The target is a Spo0E-like sporulation regulatory protein from Paenibacillaceae, or possibly one domain of it. Its site is a helical surface that mixes hydrophobic side chains with polar and charged ones.

Target sequence: MRREASRLTNELMHKYEKEKMKLNELGQESLGKGIPLAANETVLAQSRKVDELVTRFYVQKMAEREQGNR

Starting nanobody (VHH): EVQLVESGGGLVQPGGSLRLSCAASGRTSGIILMAWYRQAPGKGRELVAGIDRGGRIYYADSVKGRFTISRDNAKNTLYLQMNSLRPEDTAVYYCVALRRTLGTSGGFVYTIPVYWGQGTLVTVSS

A model of the two together, with the target as the first chain:
Amino acid sequence: MRREASRLTNELMHKYEKEKMKLNELGQESLGKGIPLAANETVLAQSRKVDELVTRFYVQKMAEREQGNR
Amino acid sequence: EVQLVESGGGLVQPGGSLRLSCAASGRTSGIILMAWYRQAPGKGRELVAGIDRGGRIYYADSVKGRFTISRDNAKNTLYLQMNSLRPEDTAVYYCVALRRTLGTSGGFVYTIPVYWGQGTLVTVSS
Repeated sequence: MRREASRLTNELMHKYEKEKMKLNELGQESLGKGIPLAANETVLAQSRKVDELVTRFYVQKMAEREQGNR
Repeated sequence: EVQLVESGGGLVQPGGSLRLSCAASGRTSGIILMAWYRQAPGKGRELVAGIDRGGRIYYADSVKGRFTISRDNAKNTLYLQMNSLRPEDTAVYYCVALRRTLGTSGGFVYTIPVYWGQGTLVTVSS
């Protein structure tokens, strides 16, 4: 139980970091080409994906800390 | 940049109800999760309930069926309806907002600052 929850949180953190790296690359490319962020749907879609991952991370982190002390 | 003000805490008997409110102001357009956390004496902070930008709702197991989170987007206000209160629900309740920020000045930066209210005390006691 605790080992499984910690493993899932680590996997989620890794995925978040990977998708955030992709977002940073897409965003830098957009700025370098002078494409406004609001007009770059690829960047906006990737940012929404990262938003979902970080939300899941905070919710999953709660489950792990419920039994621990702070 | 984001200000959160909680209200609605107080003293209530076991089995009673309270409704907490959290008014958000400032730069609220980038908020991706709003949540209630609580901290009981001698314990760490724990997530009680959350609602994300898409309307998905999360509850801690300890409050499922008794607490209801909701949001009025027109008023930028988060609510927590707390029913069937127990002494173990005694805590300082905090409103929390995760705000995603995309920095475009001088480069592209994705950050998620976290904002906390000052808390409202809920005491459940006979």

All structures and mutation effects here are computed predictions, not measurements. Each design is compared with the reference, the best design so far. Residues belong to the binder unless marked as the target's.

At the start, Ile32 in CDR1 lies against target Asp51, which forms salt bridges with Arg53 in CDR2 and Arg100 in CDR3 and hydrogen bonds with Tyr110. CDR3 also lays Phe108 across the target surface around Leu23, Gly27 and Leu37.

Val114 to Tyr is predicted to weaken binding greatly. The CDR3 valine only grazes target Tyr58, and with tyrosine the binder cannot be placed reliably. There may be too little room for a ring.

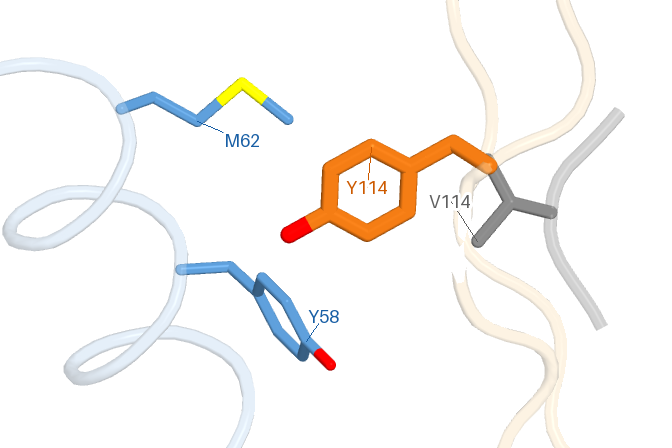
Val114 to Tyr near target Tyr58 and Met62, with the old side chain gray, the new one orange and target residues blue. Only one of the repeated predictions is pictured each time, with dashes for its possible hydrogen bonds; the description keeps to bonds found in a majority of the models.

Versus the reference, the Thr104 to Ile variant is predicted to bind about equally well. Either CDR3 side chain rests on target Leu31 and Leu37, so the hydroxyl seems dispensable and extra hydrophobic surface brings no evident gain. Threonine stays.

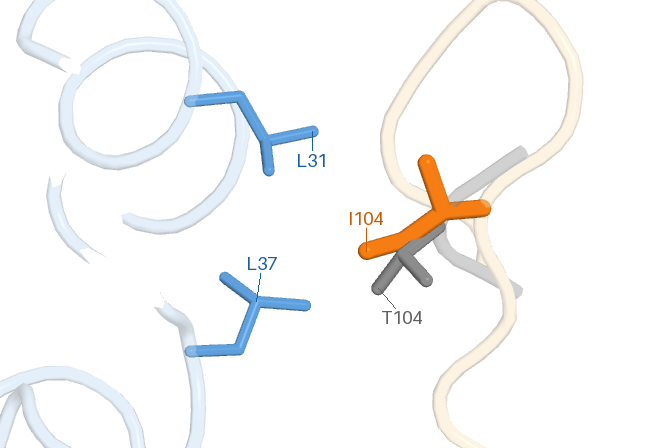
Thr104 to Ile beside target Leu31 and Leu37.

Gly107 to Pro roughly matches the reference in predicted binding. Glycine brushes target Gln28 and Leu31, and proline only the former, while neighboring Phe108 trades target Val43 for Leu31. The loop appears to tolerate a stiffer backbone here, but the mutation is not kept.

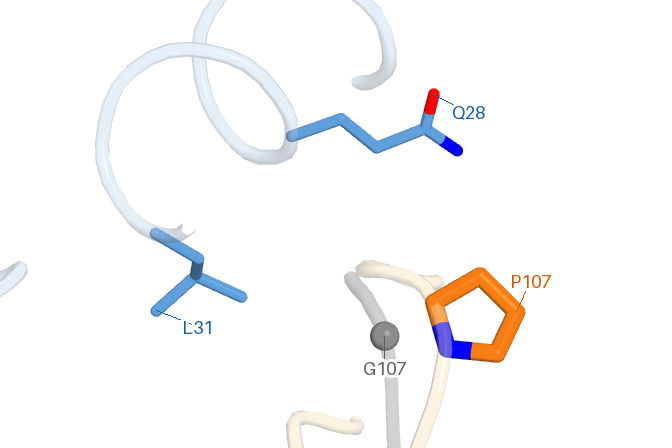
Gly107 to Pro beside target Gln28 and Leu31.

The complex bearing Arg100 to His, Tyr110 to Gly and Val114 to Ile is expected to be looser than the reference complex. No dependable pose emerges. Glycine removes the ring that lies on target Lys20, Leu23 and Val50, and the shorter, mostly neutral histidine is a poor salt-bridge partner for target Asp51. Either loss could matter.

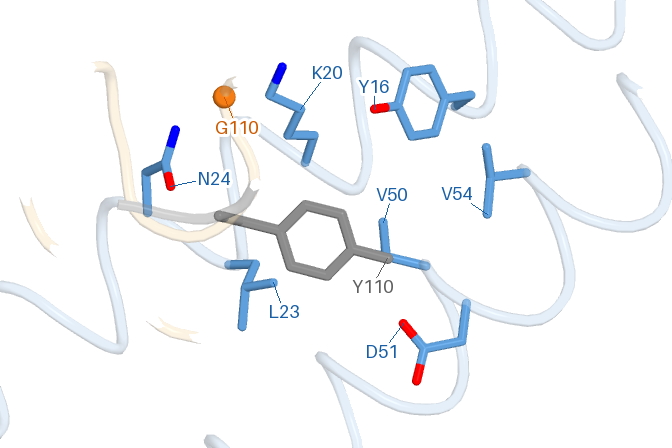
Tyr110 to Gly, laid onto the earlier pose, with target Tyr16, Lys20, Leu23, Asn24, Val50, Asp51 and Val54.

Leu102 to Phe: a better predicted binder. Leucine hardly reaches target Ser47, whereas the larger ring settles against it, plausibly filling spare space beside CDR3. Binder Arg56 also gains a salt bridge to target Glu52, and Tyr110 a backbone hydrogen bond with target Asn24. This design becomes the reference.

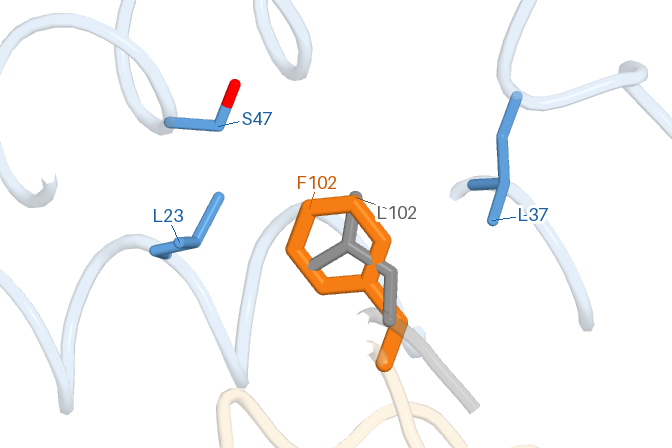
Leu102 to Phe with target Leu23, Leu37 and Ser47.

Val109 to Gln with Val114 to Glu improves predicted binding. Position 109 gives up a faint contact with target Asn24, and position 114, by now packed against target Tyr58, only skims it as glutamate. Leu33 shifts from target Thr55 to Tyr58, Ile32 picks up target Thr55, and Arg100 hydrogen-bonds to target Ser47, though Tyr110 loses its new backbone bond. Polar residues may suit these edge positions, but neither mutation is tested alone. Both are carried forward.

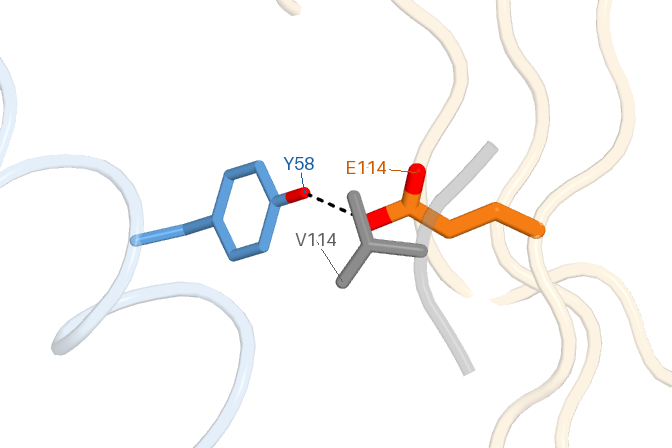
Val114 to Glu beside target Tyr58.

Against this reference, the variant with Arg100 to Asn, Thr104 to Leu and Phe108 to Gln is modelled as a far weaker binder. Asn100 offers target Asp51 a hydrogen bond in place of a salt bridge, and Leu104 leaves target Leu31. Gln108 touches that leucine but abandons the ring's seat on target Leu23, Asn24, Gly27 and Leu37. Lost charge pairing and lost aromatic packing are both plausible causes.

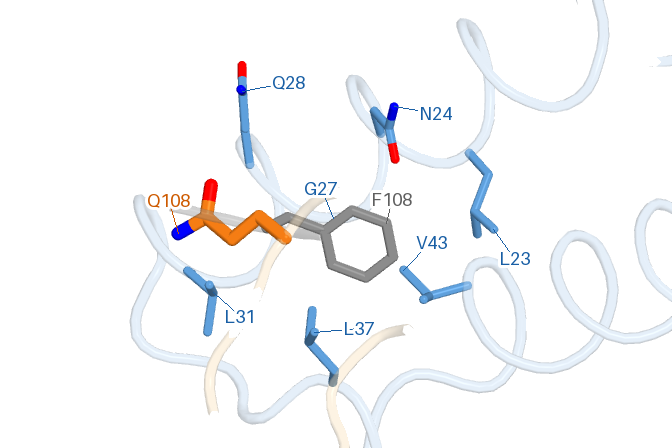
Phe108 to Gln with target Leu23, Asn24, Gly27, Gln28, Leu31, Leu37 and Val43.

The set Ile32 to Lys, Arg53 to His and Tyr59 to Leu underperforms the reference in predicted binding. Lys32 forms a salt bridge to target Asp51 but drops isoleucine's packing on target Val54 and Thr55, while His53 loses the arginine's bridge. Position 59 has no lasting contact either way. Relocating the positive charge apparently does not make up for the losses.

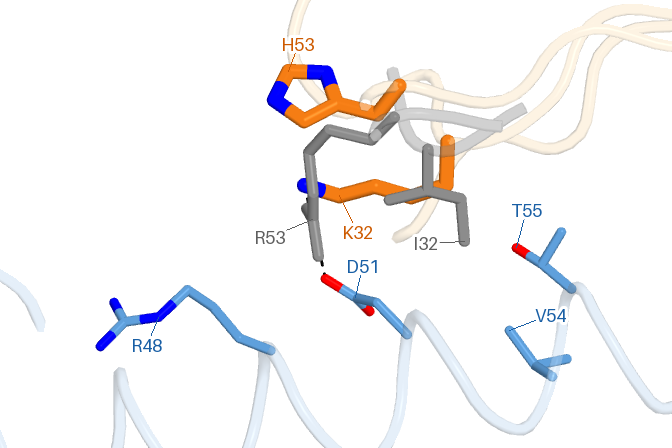
Ile32 to Lys and Arg53 to His with target Arg48, Asp51, Val54 and Thr55.

With Ile32 to Tyr, Tyr110 to Phe and Ile112 to Val, the complex is expected to be much looser. Its geometry is uncertain. Phenylalanine lacks a hydroxyl to offer target Asp51, Tyr32 may crowd the same area, and valine shortens a side chain resting on target Val54.

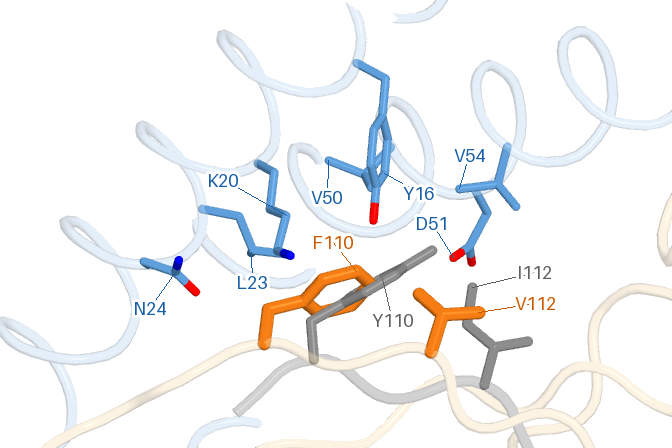
Tyr110 to Phe and Ile112 to Val with target Tyr16, Lys20, Leu23, Asn24, Val50, Asp51 and Val54.

Arg100 to Tyr with Phe102 to Gln: a far worse predicted binder. No convincing complex forms in the model. The pair removes a positive charge from beside target Asp51 and a ring from target Leu37, Leu44 and Ser47, a largely nonpolar patch that probably suits an amide poorly.

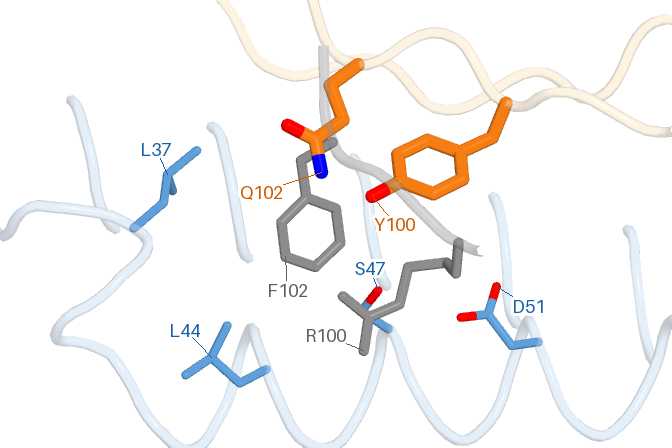
Phe102 to Gln and Arg100 to Tyr with target Leu37, Leu44, Ser47 and Asp51.

Thr101 to Asp with Phe108 to Leu sharply weakens computed binding. The pose is unresolved. Leucine may not cover the surface over target Gly27 as a flat ring does. Thr101 has no regular target partner, but an acid next to Arg100 could also interfere.

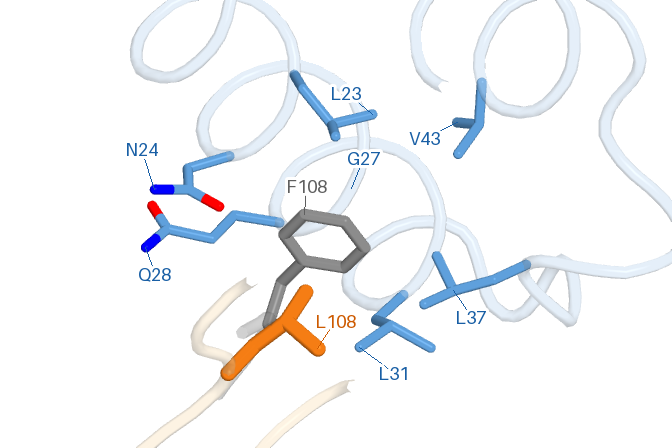
Phe108 to Leu with target Leu23, Asn24, Gly27, Gln28, Leu31, Leu37 and Val43.

Compared with the reference, the variant with Ile32 to Trp, binder Arg56 to Ala and Phe108 to His is predicted to bind far more weakly. It has no trustworthy placement. Binder Arg56 only grazes the target's own Arg56 beforehand, so suspicion falls more on the bulk of Trp32 and the smaller, more polar ring of His108.

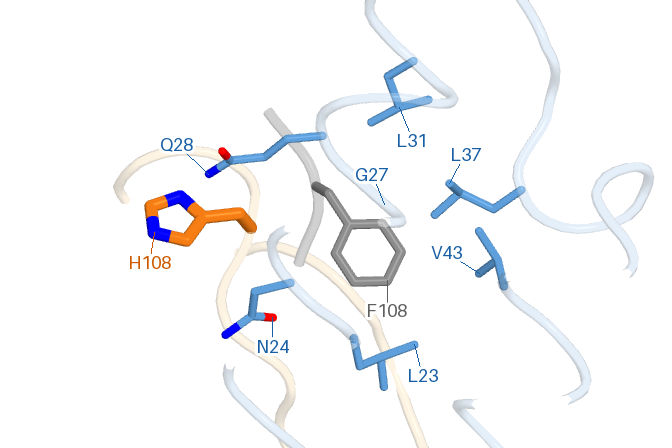
Phe108 to His with target Leu23, Asn24, Gly27, Gln28, Leu31, Leu37 and Val43.

The set Asp52 to Ser, Gly106 to Tyr and Ile112 to Val outperforms the reference in predicted binding. Asp52 lies against target Thr55, while Ser52 lightly touches both it and target Glu52. Removing an acid near that glutamate may ease repulsion, although the mutation is not isolated. Position 106 still lacks a steady contact, and Val112 keeps target Val54. Leu33 gains target Thr55 and Leu47 target Val59, while Phe102 releases target Leu44 and Tyr110 target Val54. All three mutations enter the reference.

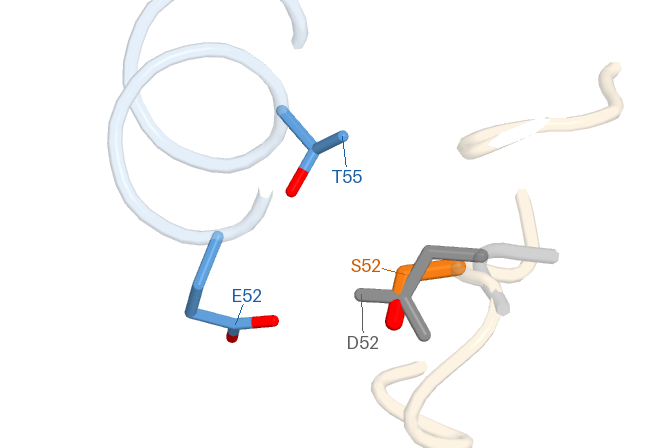
Asp52 to Ser beside target Glu52 and Thr55.

The complex carrying Arg53 to His, Leu98 to Val and Tyr110 to Phe is modelled as far looser. Its contacts cannot be read reliably, but the mutations deprive target Asp51 of an arginine and a hydroxyl and shorten the side chain on target Tyr58. Both designs containing Phe110 fare badly, which suggests, without proving, that the hydroxyl matters.

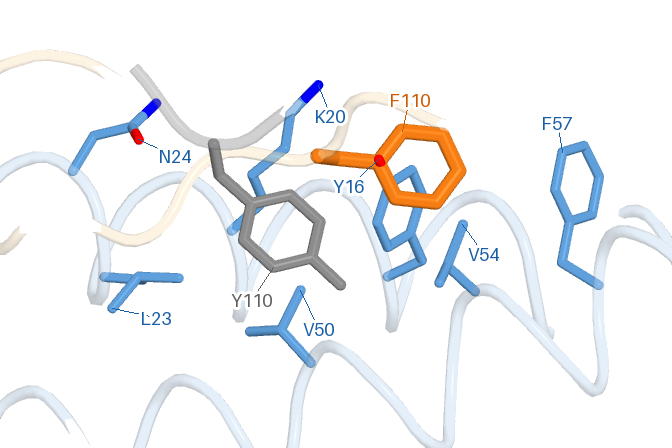
Tyr110 to Phe, laid onto the earlier pose, with target Tyr16, Lys20, Leu23, Asn24, Val50, Val54 and Phe57.

Met34 to Gly: a much worse binder by prediction. The methionine makes no sustained target contact and the variant has no clear pose, so contacts do not explain this. The position usually points into the nanobody core, and glycine may undermine the support for CDR1.

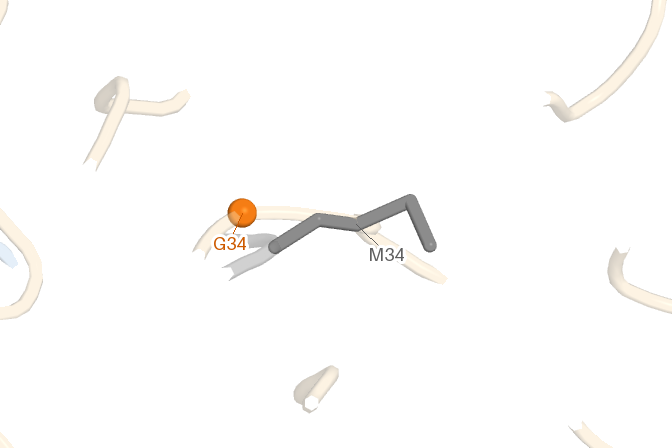
Met34 to Gly, laid onto the earlier pose, with no target residue close enough to draw.

Ile32 to Arg with Thr104 to Gly is expected to weaken binding severely. The binder finds no well-defined position. Glycine removes the side chain that meets target Leu31, and arginine may fit poorly against target Asp51 and Thr55, where Arg53 and Arg100 already supply positive charge.

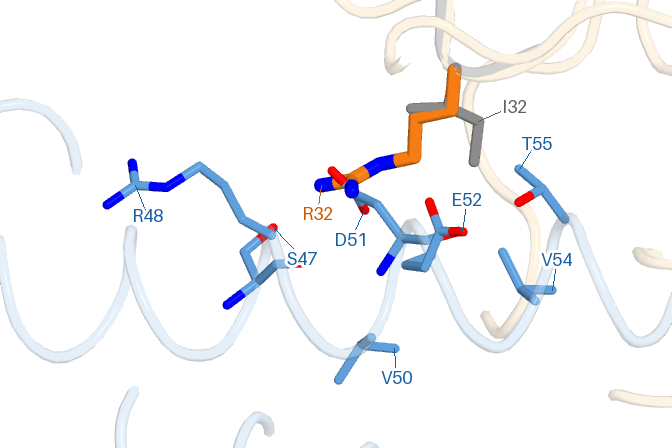
Ile32 to Arg, laid onto the earlier pose, with target Ser47, Arg48, Val50, Asp51, Glu52, Val54 and Thr55.

Versus the reference, the variant with binder Tyr58 to Ser, Leu98 to Phe and Tyr110 to Pro is computed to be far the weaker binder. No credible pose results. Serine removes a ring from target Val59 and Ala63, phenylalanine adds bulk against target Tyr58, and proline cannot reproduce tyrosine's hydrogen bonds to target Asp51. Any of these could contribute.

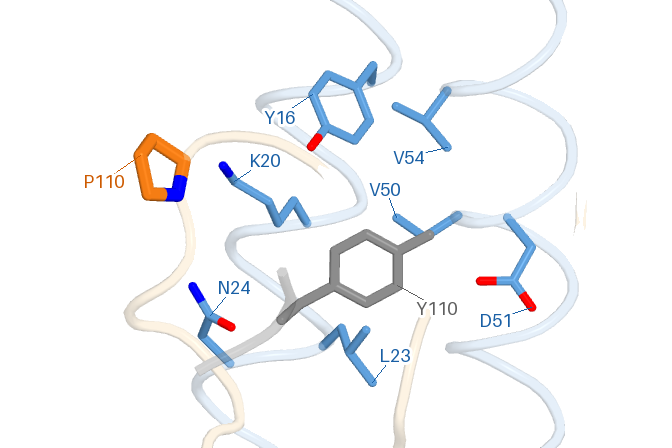
Tyr110 to Pro, laid onto the earlier pose, with target Tyr16, Lys20, Leu23, Asn24, Val50, Asp51 and Val54.

The pair Leu98 to Ile and Gly107 to Ser falls far short of the reference in predicted binding. Ile98 still meets target Tyr58, and Ser107 loses only glancing contacts with target Gln28 and Leu31. Ile32 gains target Val54, but Leu33 leaves target Val59, Arg53 stops packing against target Asp51, and binder Arg56 loses its bridge to target Glu52. Since proline is tolerated at 107, isoleucine's branching near the backbone may be shifting the binder, though the contacts hardly explain so large a drop.

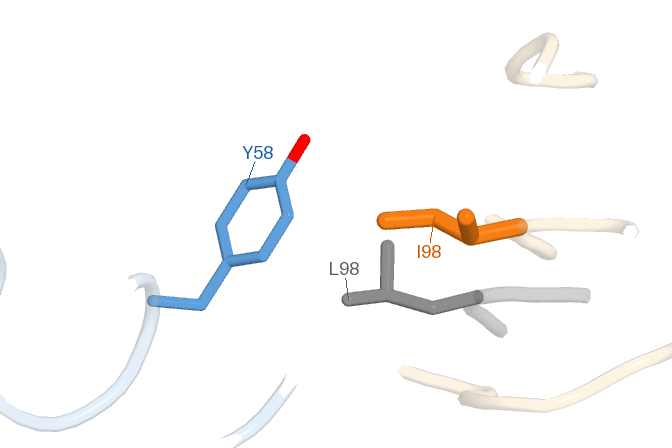
Leu98 to Ile beside target Tyr58.

With Thr104 to Ile on the current reference, the modelled complex is about as tight as before. Both side chains lean on target Leu31, again suggesting that their shared branched shape is enough. Threonine is retained.

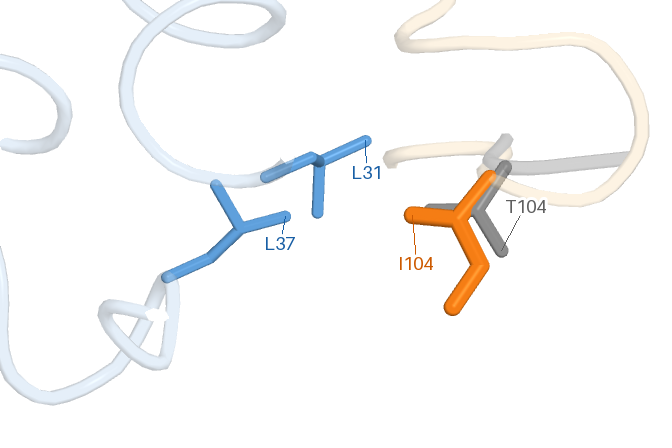
Thr104 to Ile with target Leu31 and Leu37.

The best design overall carries Asp52 to Ser, Leu102 to Phe, Gly106 to Tyr, Val109 to Gln, Ile112 to Val and Val114 to Glu. It is predicted to bind far better than the start, with moderate confidence in the modelled interface.

Final sequence: EVQLVESGGGLVQPGGSLRLSCAASGRTSGIILMAWYRQAPGKGRELVAGISRGGRIYYADSVKGRFTISRDNAKNTLYLQMNSLRPEDTAVYYCVALRRTFGTSYGFQYTVPEYWGQGTLVTVSS

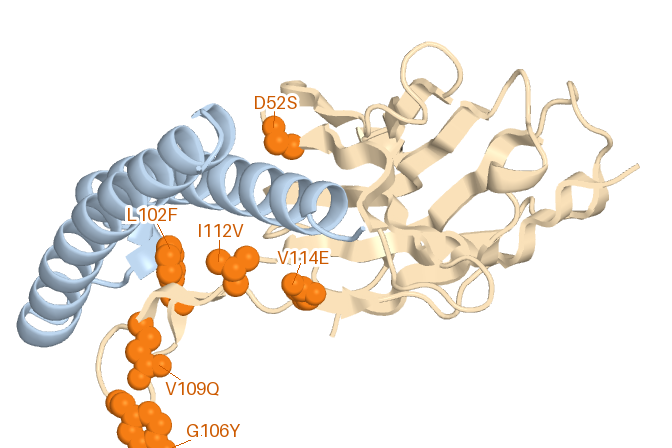
The whole final complex, with the target pale blue, the binder pale orange and side chains that differ from the start as orange spheres.

The predictions favor a binder that surrounds target Asp51 with Arg53, Arg100 and a hydrogen-bonding Tyr110, with the compact, hydrophobic Ile32 alongside. They also favor aromatic rings in CDR3: Phe108 over target Leu23, Gly27 and Leu37, and Phe102 against target Leu37 and Ser47. Leu33, Leu47, binder Tyr58, Leu98 and Val112 supply hydrophobic cover along the target from Val54 to Ala63. The preferred design has polar residues at 109 and 114 and a small neutral one at 52, while 104 accepts threonine or isoleucine. Only the gain from Phe102 is isolated, and most other preferences rest on combined mutations.

The predictions argue directly against tyrosine at 114 and glycine at 34. Less directly, they argue against removing the partners of target Asp51, replacing Phe108 or Leu98, and putting a bulky or positively charged side chain at 32.